Client: Which surface of the target does this antibody Fv cover?

Consultant: It covers a mostly helical patch, including a short turn between helices, on the SXP/RAL-2 family protein Ani s 5-like cation-binding domain-containing protein from Panagrolaimus. Every structure and binding effect we discuss is computed, not measured.

Client: Here is the target sequence: MSSSKREEMKKLFVDTIASTLNDEQKKKFNDIIDNKDLTKQQMRDQIKSFCESCGDATAAKFQEVHGKFEAKKAEYAAKIKENEGKLSAETKALLAQAKTIHEDLTITHAQEHEKMQALLGGAPASAKDELKALGEPFTDLLK

And the starting design: VH: QVQLQQPGAEVVKPGASVRLSCKASGYTDTFSYINWVKQRPGQGLEWIGNIDTGNSITNHNEKFKSKATLTADTSSSTAYMQLSSLTSDDSAVYYCARKESSLTYGVYWGQGTTLTVSS VL: DVQMTQSPASLSVSVGETVTITCRASENIEGYLAWYQQKQGKSPQLLVYAADNLAAGVPSRFSGSGSGTQYSLKINSLQSEDFGSYYCQHRQIPPGTFGSGTKLEIK

The two are predicted to dock like this:
Amino acid sequence: MSSSKREEMKKLFVDTIASTLNDEQKKKFNDIIDNKDLTKQQMRDQIKSFCESCGDATAAKFQEVHGKFEAKKAEYAAKIKENEGKLSAETKALLAQAKTIHEDLTITHAQEHEKMQALLGGAPASAKDELKALGEPFTDLLK
Amino acid sequence: QVQLQQPGAEVVKPGASVRLSCKASGYTDTFSYINWVKQRPGQGLEWIGNIDTGNSITNHNEKFKSKATLTADTSSSTAYMQLSSLTSDDSAVYYCARKESSLTYGVYWGQGTTLTVSS
Amino acid sequence: DVQMTQSPASLSVSVGETVTITCRASENIEGYLAWYQQKQGKSPQLLVYAADNLAAGVPSRFSGSGSGTQYSLKINSLQSEDFGSYYCQHRQIPPGTFGSGTKLEIK
């Protein structure tokens, strides 16, 4: 996904859950989302717990959103595997490093962003060009 | 083994306050939420509210909003309910309950605390 | 708030009979309905969640059904351990209100 598409996806997921919340609950939900000190694991756990505390309808929406994220991850992994033979060793190394950063739940979202920017800043132009040629979801990595 | 531990009984005077406890054991360190339910003698169940022990966010039944205050202590895995301005109508068994998993919707119940408001 | 109207208030029945207990919600609860059993002097125990899913360890003689505003709990071939009180609860959004209960007694 592009940066704009990533933002659209995040908004859709937030709006899907928020559609089941009253105004007081929306404020509480946003307080969790806006807490920049939470690790990725802490954020995930607190959102899950909050949704479950808001009743079974909100809990079901959380599971729906979670399922969409898992499906997107599987799609991305499948596309990497399908194109593996077309990629240079440098691009494969870049993707592996990006995967490690994305899978690290012990860091904050801000730390993940910083690590991804550093990874891309050090990446060869040829690897970036290979990813551009493949299109989405590979171009989302370049943002 | 997952358990929710509640004191068996509390006797208090009208007009006072009481704090009922619900201690979780056998869980992982991450603790999601605790529900509180009232049952007067020979009567049905009433949902009072719940608290998300990870961030102290609460939901209340409007009927109990001014009566019950929910708090939690994550370090001791204990949820609390304070009942204020007690009257004989507050005499009941109070249960705490925790959802087992979002996928199975299983529920663990405490054994209940019998509160008697008596002069 | 969603009101839950549960019927009947009590039943006097014999072992081996089939029993149906009903709950009506004052508005569409989209199947977010649970059934609980409470034996005398004990905590409630979950029987059914999401209208028609049996909780772990619940015998297959229990079944839930319904949608929208109308829900039922059926007990086929009642056993002696099934006597007690039964409650529905909507769990859609807070407050999750309970039905008034059905007391199931030995005839």
């Amino acid at each position: 996904m592009s940066s704009s598409k990533r933002e659209e996806m995040k908004k859709l997921f937030v709006d899907t859950i928020a559609s089941t919340l009253n105004d007081e609950q929306k404020k509480k939900f946003n307080d969790i989302i806006d807490n920049k000190d939470l690790t990725k694991q802490q954020m995930r756990d607190q959102i899950k717990s909050f949704c479950e505390s808001c009743g079974d309808a909100t809990a079901a929406k959380f599971q729906e959103v979670h399922g969409k994220f898992e499906a997107k991850k599987a799609e991305y992994a499948a596309k990497i595997k399908e194109n593996e033979g077309k990629l240079s060793a440098e691009t494969k190394a870049l993707l592996a490093q990006a995967k490690t950063i994305h899978e690290d739940l012990t860091i904050t979202h801000a730390q993940e962003h910083e690590k991804m920017q550093a990874l891309l800043g050090g990446a060869p132009a040829s690897a970036k060009d290979e990813l551009k040629a493949l299109g989405e979801p590979f171009t989302d990595l370049l943002k | 083994q997952v358990q929710l531990q509640q004191p068996g009984a509390e006797v208090v005077k009208p007009g006072a306050s009481v704090r009922l406890s619900c201690k979780a054991s056998g869980y992982t360190d991450t603790f999601s939420y605790i529900n509180w339910v009232k049952q007067r003698p020979g009567q049905g169940l009433e949902w009072i509210g719940n608290i998300d022990t990870g961030n102290s966010i609460t939901n209340h039944n409007e009927k109990f909003k001014s009566k019950a205050t929910l708090t939690a202590d994550t370090s001791s895995s204990t949820a609390y309910m304070q009942l204020s301005s007690l009257t004989s109508d507050d005499s009941a068994v109070y249960y705490c309950a925790r959802k087992e998993s979002s996928l199975t919707y299983g529920v663990y119940w405490g054994q209940g605390t019998t509160l008697t408001v008596s002069s | 708030d969603v009101q839950m109207t549960q019927s009947p208030a009590s039943l006097s029945v014999s072992v081996g009979e089939t029993v149906t207990i009903t709950c009506r919600a004052s508005e569409n609860i989209e199947g977010y309905l649970a059934w609980y059993q409470q034996k005398q002097g004990k905590s409630p125990q979950l029987l059914v969640y999401a209208a028609d899913n049996l909780a772990a360890g619940v015998p297959s003689r229990f079944s839930g059904s319904g949608s929208g505003t109308q829900y039922s709990l059926k007990i086929n071939s009642l056993q002696s351990e099934d006597f007690g009180s039964y409650y529905c609860q909507h769990r859609q959004i807070p407050p999750g209100t309970f039905g008034s209960g059905t007391k199931l007694e030995i005839k």

Consultant: Numbering is sequential along each chain, with no antibody scheme. Binder residues carry VH or VL, and all others belong to the target. Each step is compared with the working design, the best so far.

Client: The first step pairs VH N50Y with VL Y32L. VH Asn50 hydrogen-bonds to the Ser53 backbone, and VL Tyr32, in CDR-L1, rests against Asp56, Ala57 and Ala60. What happens?

Consultant: Predicted affinity is far lower, so the starting design stays. The variant has no reliable placement on the target. Crowding near Ser53 or loss of the VL ring could be responsible.

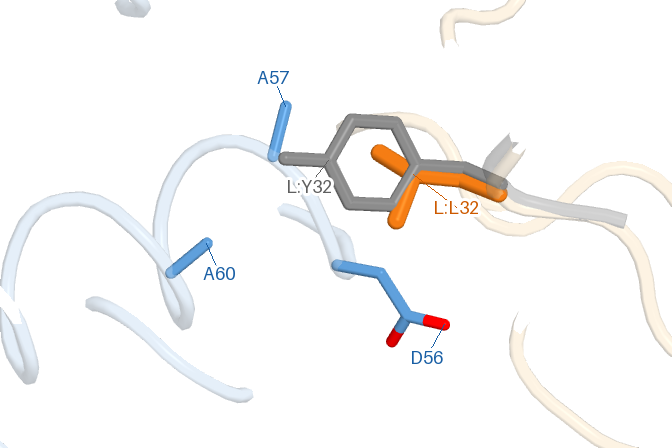
VL Y32L is overlaid on the earlier pose beside Asp56, Ala57 and Ala60, with the old side chain gray, the new one orange and target residues blue. In every panel, a dashed line is a polar contact in that particular model; the text follows the consensus of the predictions, so the two can differ.

Client: What about VH S32Y, VH I57V and VL Y32G? VH Ser32 grazes Ser49, VH Ile57 in CDR-H2 lies against Lys28, Ile32 and Phe50, and VL Tyr32 covers Asp56, Ala57 and Ala60.

Consultant: These are predicted to weaken binding greatly, and none is kept. Again the modelled complex is too uncertain to read. Glycine and valine both remove contact surface, a plausible cause, but the mutations cannot be separated.

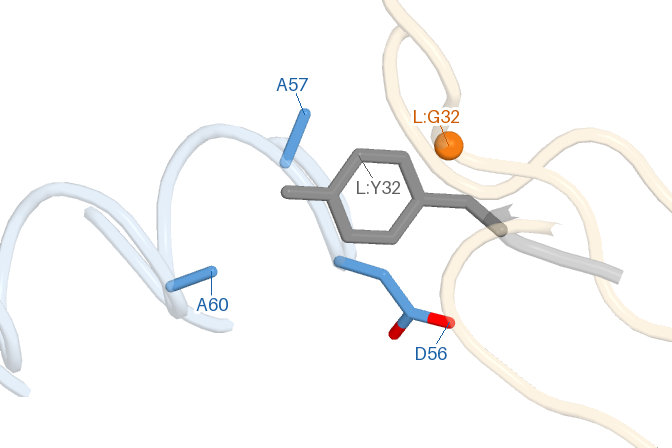
VL Y32G is shown with target Asp56, Ala57 and Ala60.

Client: Next come VH D52V, VH Y105R and VL Q92L. VH Asp52 hydrogen-bonds to Ser49, VH Tyr105 in CDR-H3 has no lasting contact, and VL Gln92 in CDR-L3 bonds backbone to backbone with Asp56 and Ala57.

Consultant: The set is predicted to strengthen binding and enters the working design. VH Val52 sits against Ser49, VH Arg105 makes no stable contact, and VL Leu92 only skims Cys54 through Ala57. Nearby, VH Asn50 settles against Ser53 and VH Asn55 against Gln46. Valine may help because it is cheaper to bury than a charged aspartate, though its share is unknown.

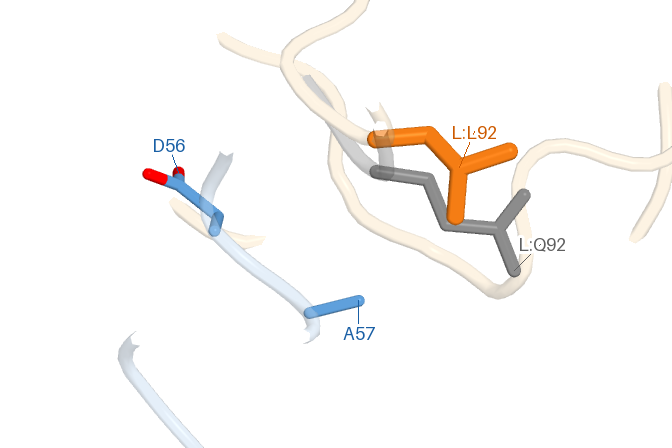
VL Q92L is shown with target Asp56 and Ala57.

Client: How do VH F31Y and VH Y33A fare in CDR-H1? VH Phe31 has no consistent contact, while VH Tyr33 leans on Glu52 and Ser53.

Consultant: Predicted affinity is higher, and both carry forward. VH Tyr31 lies against Asp45 and Gln46 and hydrogen-bonds to the latter, while VH Ala33 still touches Ser53. The added hydroxyl suits this polar stretch, and the smaller neighbor may let the loop seat more closely.

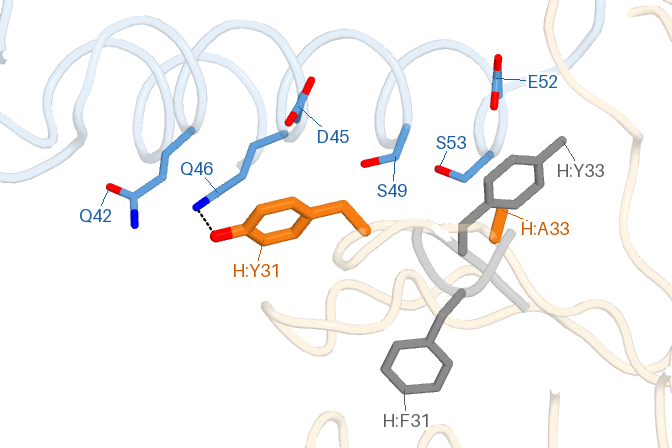
VH F31Y and VH Y33A are shown with target Asp45, Gln46, Glu52 and Ser53.

Client: Now take VH N55Y with VL R91K. VH Asn55 touches and hydrogen-bonds to Gln46. VL Arg91 meets Asp56 through packing, a backbone hydrogen bond and a salt bridge.

Consultant: The pair is predicted to weaken binding and is dropped. VH Tyr55 spreads over Asp45, Gln46 and Ser49 without the hydrogen bond, and VL Lys91 keeps all but the salt bridge. VH Lys65 gains a salt bridge to Glu24 and VL Leu92 meets Ala57, but VH Tyr31 loses Gln46 and VH Ala33 loses Ser53. The new ring may displace CDR-H1.

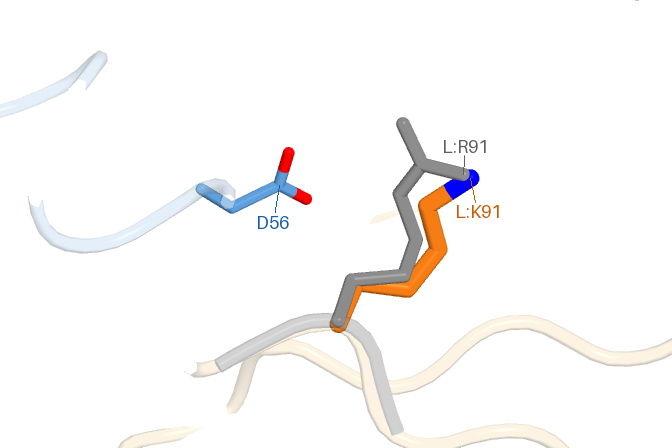
VL R91K is shown with target Asp56.

Client: And VH I57D with VH S102N? In the working design, VH Ile57 contacts Ile32 and Phe50, and VH Ser102 has no regular partner.

Consultant: Predicted affinity is lower, so neither stays. VH Asp57 touches only Lys28, VH Asn102 finds no partner, and VH Asn59 loses its hydrogen bond to Ser53. A carboxylate is probably a poor match for the hydrophobic patch that isoleucine covers.

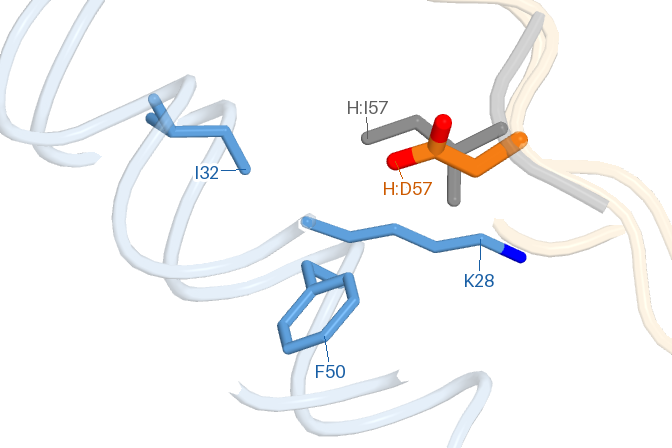
VH I57D is shown with target Lys28, Ile32 and Phe50.

Client: What of VH N55A and VH I57Y, which replace the amide bonded to Gln46 and the side chain on Ile32 and Phe50?

Consultant: They are predicted to weaken binding, and the working design stands. VH Ala55 hardly reaches Gln46, and VH Tyr57 meets Lys28 and Phe50 but not Ile32. The missing hydrogen bond, a poorer fit of the flat ring, or both could account for it.

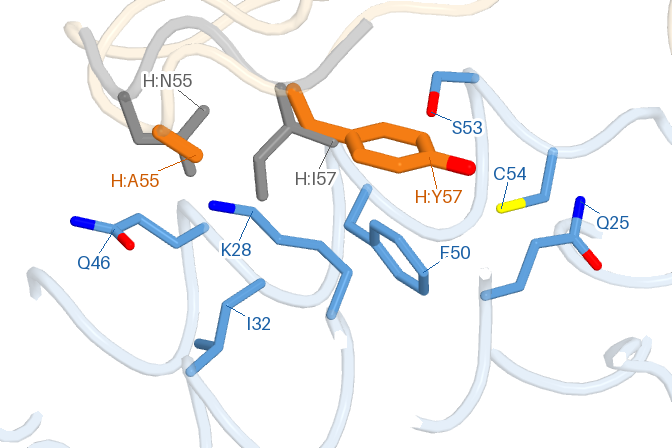
VH N55A and VH I57Y are shown with target Lys28, Ile32, Gln46 and Phe50.

Client: Another step combines VL Y32R and VL L92I. Here VL Tyr32 covers Asp56 and Ala57, and VL Leu92 brushes Cys54 through Ala57.

Consultant: Predicted affinity falls sharply, and both are discarded. VL Arg32 touches the same residues, VL Ile92 makes a backbone hydrogen bond with Ala57, and VH Lys65 pairs with Glu24, while VH Asn50 loses its packing against Ser53. These contacts do not explain so large a drop.

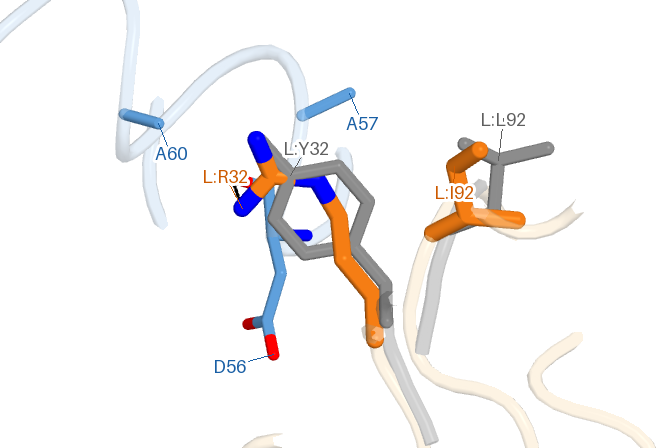
VL Y32R and VL L92I are shown with target Asp56, Ala57 and Ala60.

Client: Within CDR-L3, what do VL R91L and VL P94V do? VL Arg91 has its salt bridge, packing and backbone bond with Asp56, and VL Pro94 rests on Cys54.

Consultant: Together they are predicted to strengthen binding, and they join the working design. VL Leu91 gives up only the salt bridge. VL Val94 still touches Cys54 and adds a backbone hydrogen bond to it, plausibly because valine has the amide hydrogen that proline lacks. VH Lys99 gains contact with Glu52 and VH Lys65 bridges to Glu24, although VH Asn50 no longer presses on Ser53. Neither mutation can take sole credit.

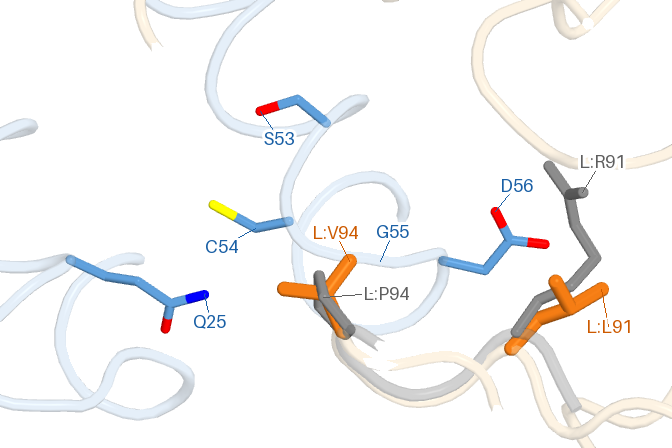
VL R91L and VL P94V are shown with target Ser53, Cys54, Gly55 and Asp56.

Client: Consider VH I57E, VH S102R and VL Y32Q. VH Ile57 contacts Lys28, Ile32 and Phe50, VH Ser102 now hydrogen-bonds to Lys48 and Glu52, and VL Tyr32 covers Asp56, Ala57 and Ala60.

Consultant: Predicted affinity is much lower, so nothing carries forward. No dependable binding arrangement emerges. Putting polar side chains on both packing sites may be costly, and arginine may be too large for the serine's place.

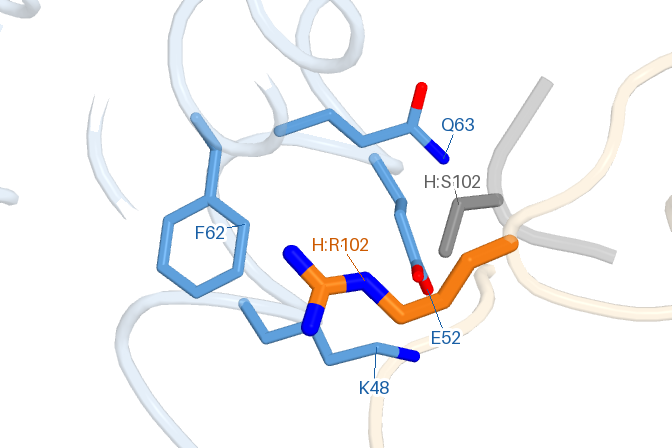
VH S102R is overlaid on the earlier pose beside target Lys48, Glu52, Phe62 and Gln63.

Client: How about VH L103H, VH T104L and VL V94N? VH Leu103 lies along Asp56, Ala59, Ala60 and Gln63. VH Thr104 hydrogen-bonds to Asp56 through backbone and side chain, and VL Val94 holds Cys54.

Consultant: This step is predicted to weaken binding severely and is set aside. VL Asn94 keeps Cys54 and adds a bond to the Ser53 backbone, but VH His103 and VH Leu104 disengage. VH Lys99 also loses Glu52, and VH Ser102 loses Lys48, suggesting that much of CDR-H3 loosens.

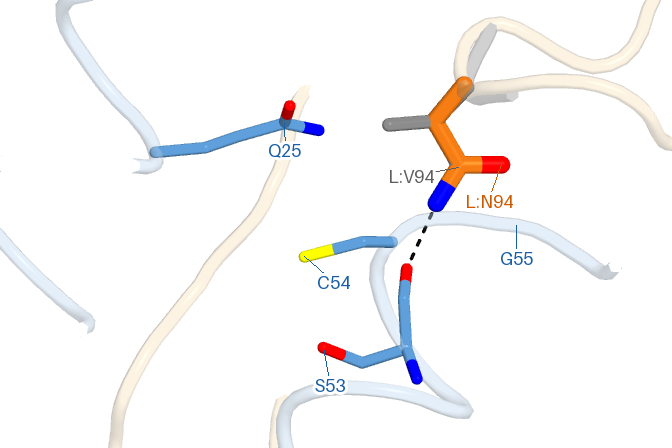
VL V94N is shown with target Gln25, Ser53, Cys54 and Gly55.

Client: Then there are VL Y32F and VL N53K. VL Tyr32 sits on Asp56, Ala57 and Ala60, while VL Asn53 in CDR-L2 has no persistent contact.

Consultant: Predicted affinity is essentially unchanged, and the working design stays as it is. VL Phe32 covers the same residues, and VL Lys53 remains unengaged. This suggests that the ring matters more than its hydroxyl.

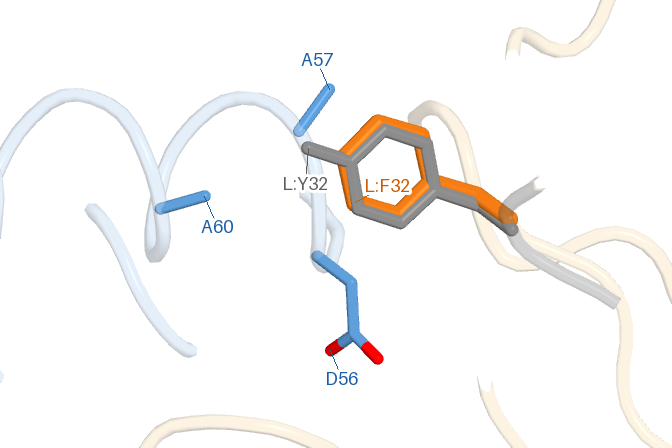
VL Y32F is shown with target Asp56, Ala57 and Ala60.

Client: What follows from VH K99I with VH S102T? VH Lys99 forms a salt bridge with Asp56, lies against Glu52 and bonds to its backbone. VH Ser102 bonds to Lys48 and Glu52.

Consultant: A large loss of predicted affinity rules them out. VH Ile99 has no stable contact, VH Thr102 bonds to Asp56 instead, and VH Leu103 leaves Asp56, Ala59 and Gln63. The lysine's charge probably helps anchor the loop on this acidic patch, though the threonine may contribute to the shift.

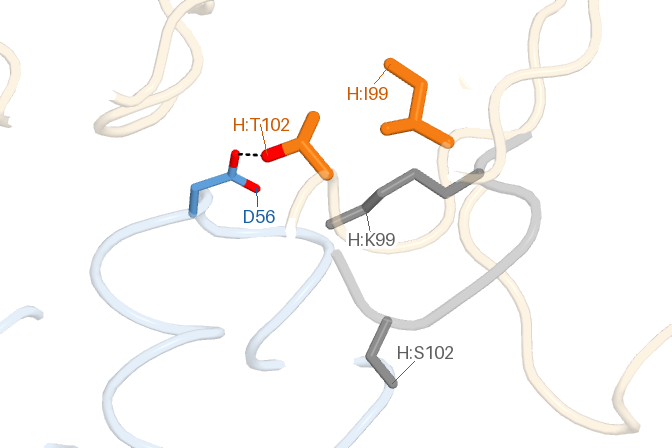
VH K99I and VH S102T are shown with target Asp56, the old binder overlaid on the new pose.

Client: And VH T104K with VL Y32M? VH Thr104 hydrogen-bonds to Asp56, and VL Tyr32 covers Asp56, Ala57 and Ala60.

Consultant: They are predicted to weaken binding greatly, and neither is adopted. VH Lys104 finds no partner despite its positive charge, and VL Met32 keeps Asp56 and Ala57 but misses Ala60. VH Lys99 loses Glu52, and VH Ser102 loses Lys48. Close fit around Asp56 seems to count for more than added charge.

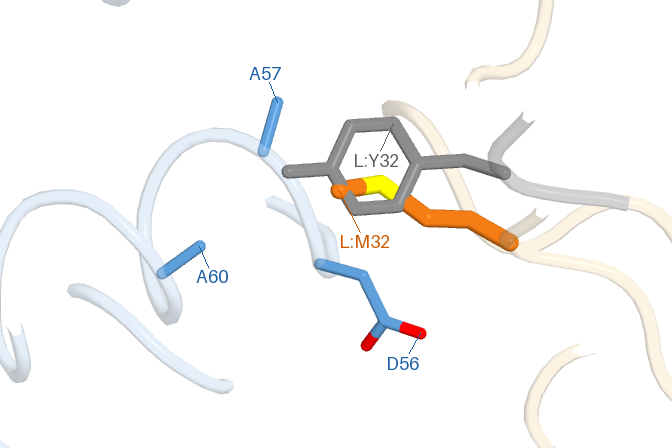
VL Y32M is shown with target Asp56, Ala57 and Ala60.

Client: Which design comes out best overall?

Consultant: The one carrying VH F31Y, Y33A, D52V and Y105R with VL R91L, Q92L and P94V. Its predicted affinity is far higher than the starting design's, and its interface is modelled with confidence.

Its sequence is: VH: QVQLQQPGAEVVKPGASVRLSCKASGYTDTYSAINWVKQRPGQGLEWIGNIVTGNSITNHNEKFKSKATLTADTSSSTAYMQLSSLTSDDSAVYYCARKESSLTRGVYWGQGTTLTVSS VL: DVQMTQSPASLSVSVGETVTITCRASENIEGYLAWYQQKQGKSPQLLVYAADNLAAGVPSRFSGSGSGTQYSLKINSLQSEDFGSYYCQHLLIVPGTFGSGTKLEIK

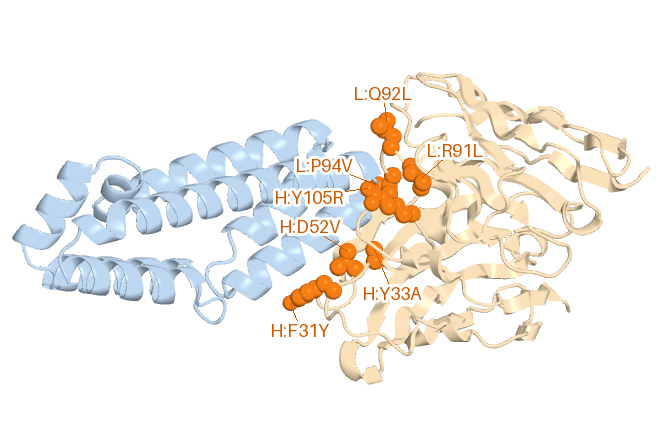
The whole final complex is shown with the target pale blue, the binder pale orange and side chains that differ from the start as orange spheres.

Client: So what does this target want from a binder?

Consultant: Mutations come in groups here, so individual preferences are inferences. The predictions favor surrounding Asp56 and its neighbors with a positive VH Lys99, small hydroxyl side chains at VH Ser102 and VH Thr104, a hydrophobic VH Leu103, and tyrosine or phenylalanine at VL position 32. Aliphatic VL Leu91, VL Leu92 and VL Val94 hold the turn from Cys54 to Ala57 through backbone hydrogen bonds.

Elsewhere they favor VH Ile57 on Ile32 and Phe50, hydrogen-bonding VH Tyr31 and VH Asn55 at Gln46, and compact VH Val52 and VH Ala33 on Ser49 and Ser53. VH Asn50 and VH Asn59 also bond to Ser53, and framework VH Lys65 pairs with Glu24.

They disfavor combinations that remove the ring at VL position 32, make VH Ile57 acidic or change its size, replace VH Asn55, or disturb the CDR-H3 side chains that meet Asp56.